# Pairing a minibinder with the edge of a DUF695 sheet

An exposed β-strand offers backbone hydrogen bonds to almost any strand that lines up beside it, so a selective binder must also suit the surrounding side chains. On this DUF695 domain-containing protein from Comamonadaceae, those are a mix of threonines, tryptophans, arginines and acids. All structures and binding effects here are predictions and may be mistaken.

Target: MRSFLGTALLAISCAASAMPPVEMWSTATATRPSDGWVMVYRFADRLSSDFKKSSQPERVSIVWRYTGSKGLPVTPEREAMDALEDAVERFAPNKATLAVVSTGNNQRRWVYYTESASNFIEAVRSVQSRASHVSLEFETTADPGWTFHDSFVRSIRR

Starting 92-residue minibinder: EYIGRIEFNLDGYDLVVEKSEDEDEGEEIITYYIELYDPDSGEELASDTVIFSDDEFEEGEDDPEDDEPELIEKYSKELIDEYERAKKRNKR

A model of the two together, with the target as the first chain:
Amino acid sequence: MRSFLGTALLAISCAASAMPPVEMWSTATATRPSDGWVMVYRFADRLSSDFKKSSQPERVSIVWRYTGSKGLPVTPEREAMDALEDAVERFAPNKATLAVVSTGNNQRRWVYYTESASNFIEAVRSVQSRASHVSLEFETTADPGWTFHDSFVRSIRR
Amino acid sequence: EYIGRIEFNLDGYDLVVEKSEDEDEGEEIITYYIELYDPDSGEELASDTVIFSDDEFEEGEDDPEDDEPELIEKYSKELIDEYERAKKRNKR
Repeated sequence: MRSFLGTALLAISCAASAMPPVEMWSTATATRPSDGWVMVYRFADRLSSDFKKSSQPERVSIVWRYTGSKGLPVTPEREAMDALEDAVERFAPNKATLAVVSTGNNQRRWVYYTESASNFIEAVRSVQSRASHVSLEFETTADPGWTFHDSFVRSIRR
Repeated sequence: EYIGRIEFNLDGYDLVVEKSEDEDEGEEIITYYIELYDPDSGEELASDTVIFSDDEFEEGEDDPEDDEPELIEKYSKELIDEYERAKKRNKR
């Protein structure tokens, strides 16, 4: 039987191979020098032109509250937050897109756009064991047009 | 409103920094737009937007312009460090 041709066709069907939806990440820092207030943002600045926002219409906000120094997390807790983010992206790389991360005022907030908020939250809770003792807060909103993200980026860009 | 633009190389990257000043509801707003470029390809790799917003009648002590060259270098270096960390991890 000539299965060699089928192998080549299956390899070519990698047209379904995922392109990352975020092409460029950028940061923003808002500072009020008089009292040392600061907020640090990291956000998806440019999305792939092939990415369809409506494929991920459910926005999930995850909040991790902490007691830090001048509103920012101390290094061990920042590292735990980063580890949680990495685990979430590894576990469900194509089912959710991280759009905005804000850090300051004793909390970090991740804003994800997802196919299903309930499935995504379940996935986050299942990987949370490595972040251990923190109680994460979740908020969900239907946002098929990504209007929160569009407004955020517009407020930062000149 | 646009105030100035500088271009320089730091740690092997090309940086473009633009400064804007504005006023909103009595607050002076100073914004630095920092862009990081690959010097070989010219491709934008990352950017940072640093916003200083405070009451407008400054006595000069917390004015970012008092130490502006040091401030620009600090944020440019932080942008490079963040980009390199993100690249090392393949994504953020």

The binder's fourth strand pairs with target T27, T29 and T31, with its helix alongside. Each variant is compared with the incumbent, the best design so far.

## The sheet and its flanks

Y33->F + R92->K scores far below the starting design. Binder Y33 had rested against target R158, while binder R92 only grazed target E89. The variant has no reliable pose, and the blame cannot be assigned to either change.

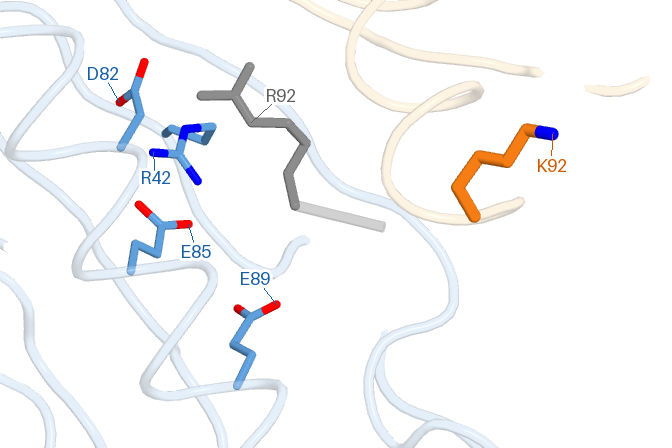
R92->K overlaid on the earlier pose near target R42, D82, E85 and E89, with the old side chain gray, the new one orange and target residues blue. Here and below, any dashes link polar atoms that lie close in one sampled model; only those that persist from model to model count as bonds in the text.

For D54->E, the predicted effect is strongly negative. At the end of the pairing strand, the aspartate lay against target P33 and S34 and hydrogen-bonded to the serine's side chain and backbone. Glutamate keeps the charge and adds a carbon, but no dependable pose emerges to show why that matters here.

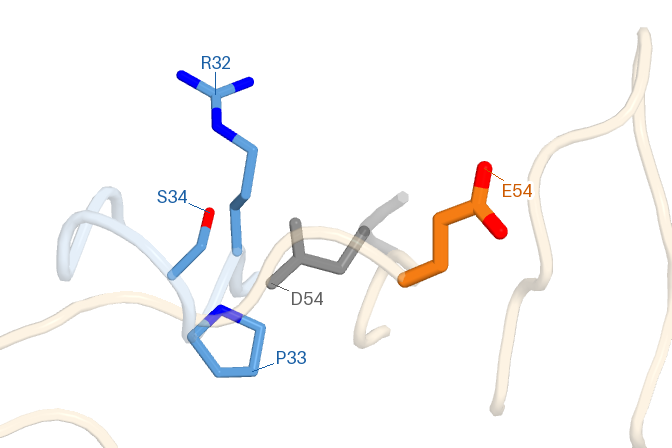
D54->E overlaid on the earlier pose beside target R32, P33 and S34.

F52->I scores far above the incumbent and replaces it. Both side chains sit against target T31 and P33, and binder T49 actually loses its contact with target A28, so contacts do not explain the gain. Isoleucine's β-branched shape favors strands and may steady the pairing edge.

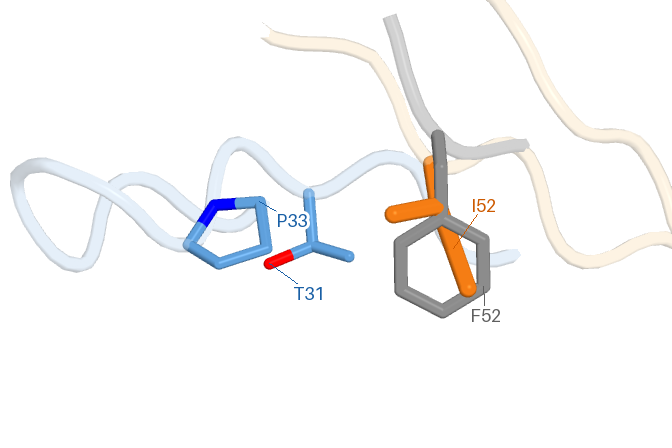
F52->I beside target T31 and P33.

E44->W + A46->V has a large negative predicted effect. The loop tryptophan leans on target M24 as the glutamate did, while valine loses alanine's faint contact with target M24 through S26. The binder shifts, gaining contacts at target T27 and A28 but losing its hold on R158 and a hydrogen bond to S26. Added bulk at either position could be responsible.

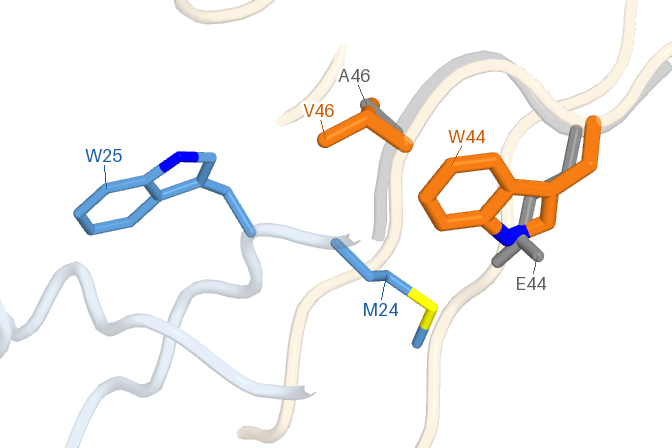
E44->W + A46->V near target M24 and W25, with the old binder overlaid on the new pose.

## The helix and the strand beside it

With A86->Y, the predicted effect is positive, and the change is kept. Alanine on the binder's helix made no lasting contact. Tyrosine reaches target W25 with its ring and hydrogen-bonds to the backbone of target V22, plausibly anchoring the helix. Binder E82 also gains contact with target T27, and binder D54 with target R32.

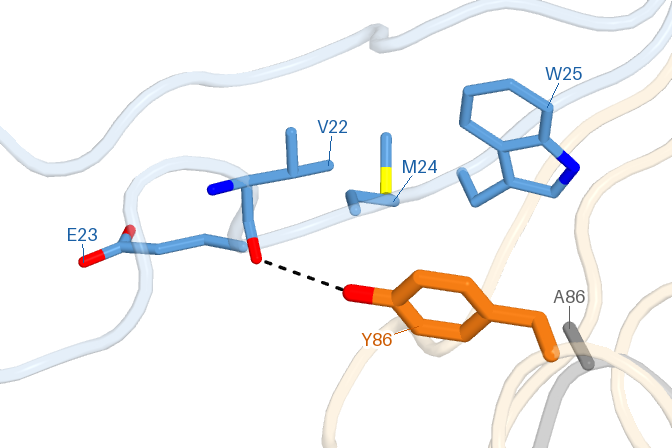
A86->Y beside target V22, E23, M24 and W25.

N90->Y scores level with the incumbent, which stays. One helical turn further along, asparagine had no stable partner, and tyrosine only brushes target P20, E89 and L98. The ring seems to find little to settle against.

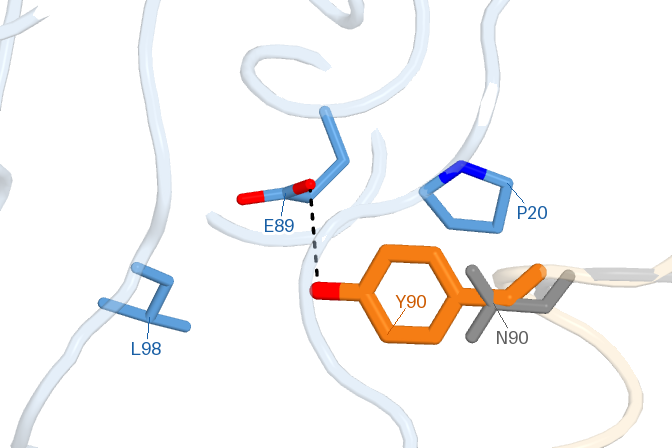
N90->Y near target P20, E89 and L98.

I51->E falls far below the incumbent. Binder I51 makes backbone hydrogen bonds with target T29 and T31, and the variant cannot be placed with confidence. Glutamate has the same backbone groups, so its charge or weaker preference for strands may be what unsettles the pairing.

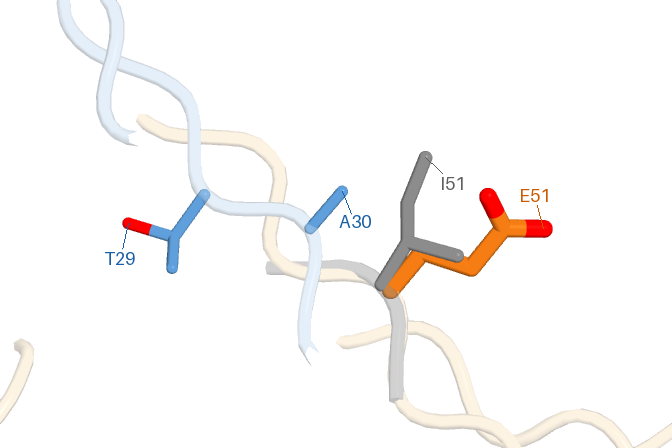
I51->E overlaid on the earlier pose beside target T29 and A30.

## The charged and aromatic face of the helix

The predicted effect of R85->K is negative. Binder R85 forms salt bridges with target E85 and D86, despite lying near the positive target R42. Lysine keeps the charge but holds no lasting contact, and a new contact between binder I51 and target A30 does not compensate. Arginine's broad guanidinium group probably spans the two acids better.

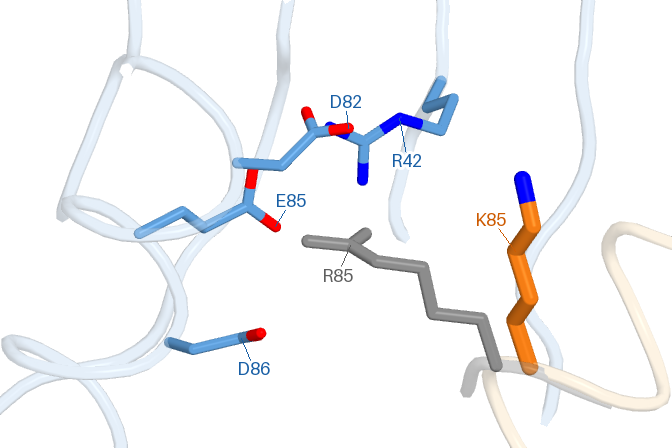
R85->K among target R42, D82, E85 and D86.

Y86->L + R89->N also scores below the incumbent. Leucine still meets target W25 and adds R42, but lacks a hydroxyl for the V22 backbone. Binder R89 had bridged target E85 and D86, whereas the short, neutral asparagine scarcely reaches D86. Either loss could account for the decline.

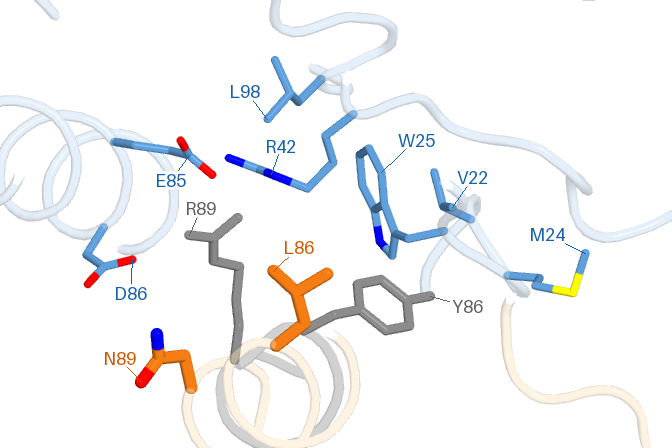
Y86->L + R89->N near target V22, W25, R42, E85 and D86.

E82->W + Y86->F has a strongly negative predicted effect. Binder E82 had hydrogen-bonded to target W25 and formed a salt bridge with target R42. Tryptophan swaps that carboxylate for a bulky ring, while phenylalanine removes the hydroxyl that reached target V22. No trustworthy pose results, and the two effects cannot be separated.

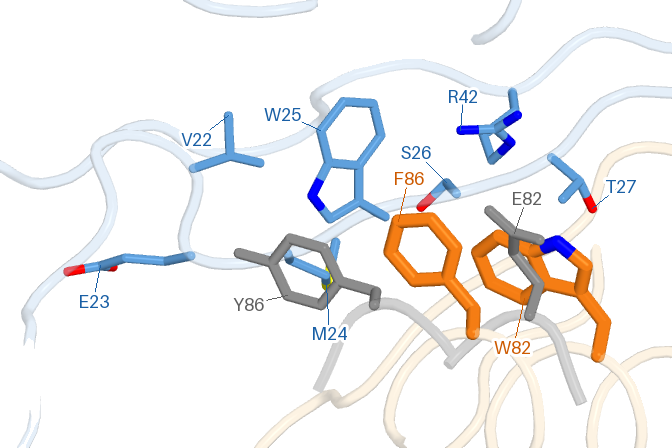
E82->W + Y86->F near target V22, W25, T27 and R42.

R85->Q scores far below the incumbent, with no convincing pose. Glutamine can hydrogen-bond but cannot form salt bridges with target E85 and D86. Together with the milder setback for lysine, this suggests that both charge and shape matter at binder position 85.

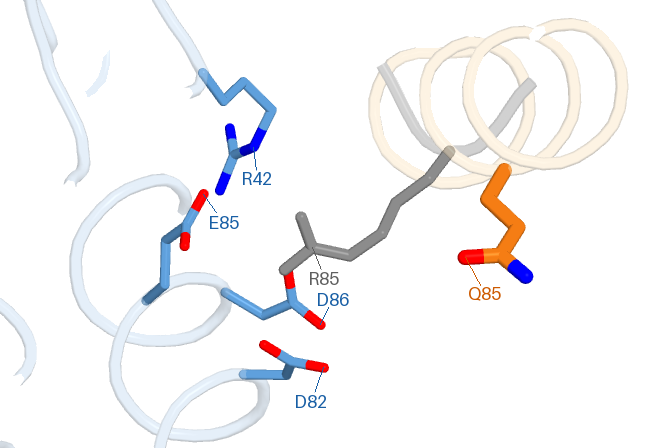
R85->Q among target R42, D82, E85 and D86.

## Side chains along the pairing strand

D54->E, now in a design carrying I52 and Y86, has an essentially neutral predicted effect and is not kept. Glutamate retains contact with target P33 but loses R32 and the hydrogen bonds to S34. Those bonds appear dispensable here, and the same change's heavy cost in the starting design suggests that tolerance depends on the rest of the interface.

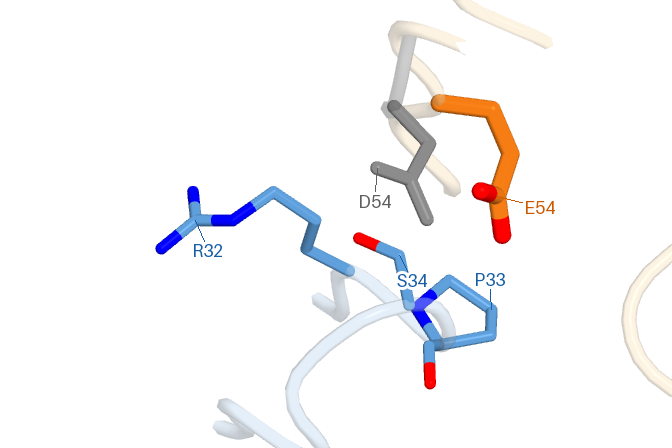
D54->E beside target R32, P33 and S34.

S47->T + S53->M scores above the incumbent, and both changes carry forward. Threonine preserves serine's hydrogen bonds to target S26, T27 and D45 while adding a strand-friendly branch. Methionine keeps the backbone pairing with target T31 and lays its flexible, nonpolar side chain against target R32 and W37. Binder D55 takes over from D54 in bonding to target S34. The new packing is an appealing explanation, but neither change is tested alone.

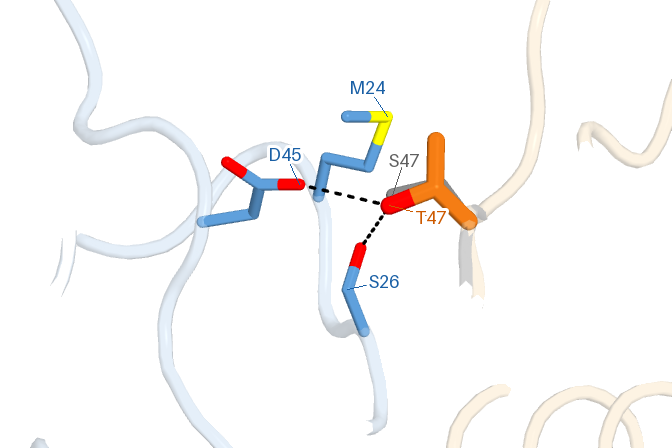
S47->T beside target M24, S26 and D45.

For D48->R, the predicted effect is negative. The aspartate hydrogen-bonded to target T27 and the backbone of A28, while the long, positive arginine only skims T27 and T29. Other contacts fade too, including the bond from binder E82 to target W25. A short hydrogen-bond acceptor seems better suited to this spot.

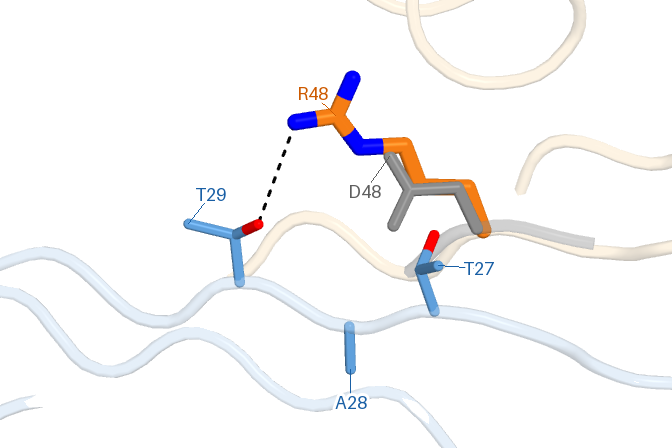
D48->R beside target T27, A28 and T29.

## Around the charged patch

E27->L + N90->Y scores about even with the incumbent, so neither is adopted. In the binder's third strand, leucine gives up glutamate's marginal contact with target R32. Tyrosine, replacing an unengaged asparagine, this time hydrogen-bonds to target E89. An exposed bond like this may gain little over bonding to water.

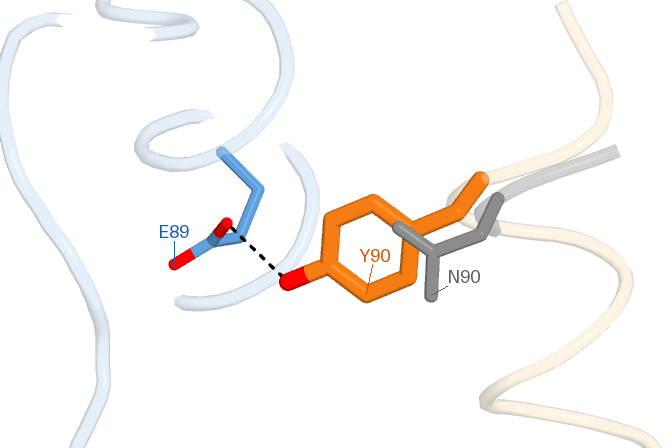
N90->Y beside target E89.

E82->D scores below the incumbent. Aspartate still touches target T27 but loses the salt bridge to target R42 and the hydrogen bond and packing with W25. With the charge unchanged, the likely problem is a side chain one carbon too short.

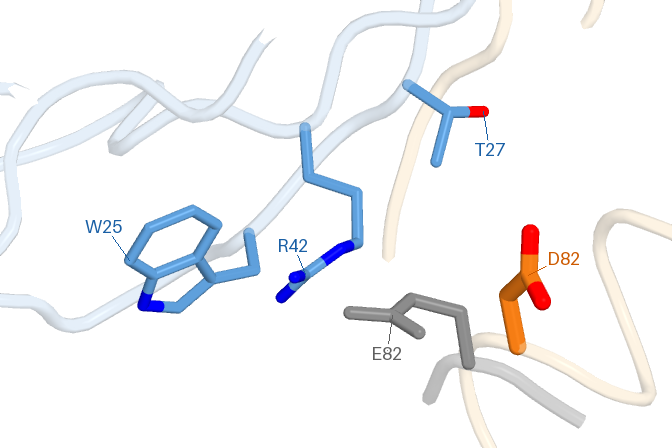
E82->D near target W25, T27 and R42.

## What the site asks for

The best design carries S47->T + F52->I + S53->M + A86->Y. It scores far above the start, and its interface is modelled with confidence.

Best design: EYIGRIEFNLDGYDLVVEKSEDEDEGEEIITYYIELYDPDSGEELATDTVIIMDDEFEEGEDDPEDDEPELIEKYSKELIDEYERYKKRNKR

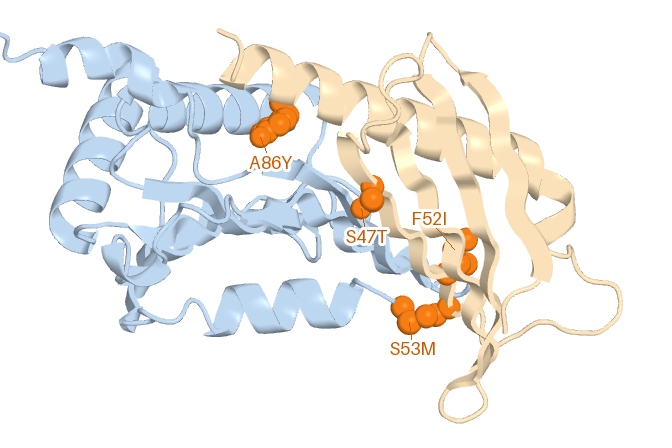
The final complex, with the target pale blue, the binder pale orange and side chains that differ from the start as orange spheres.

The predictions favor a strand whose backbone, at binder positions 47, 49, 51 and 53, pairs with target T27, T29 and T31. Along it, they favor a small hydroxyl side chain at 47, aspartate at 48 and isoleucines at 51 and 52. Methionine at 53 against target R32 and W37 is supported only in combination with T47.

On the binder's helix, they favor glutamate at 82 to reach target W25 and R42, tyrosine at 86 for target W25 and V22, and arginine at 85 for target E85 and D86. Binder R89 meets the same acids, though its contribution is not isolated.

The predictions argue against glutamate at binder position 51, arginine at 48, a shorter acid at 82, lysine or glutamine at 85, and extra bulk at 44 and 46 together. Tyrosine at 90 brings no predicted benefit, and glutamate at 54 is at best neutral.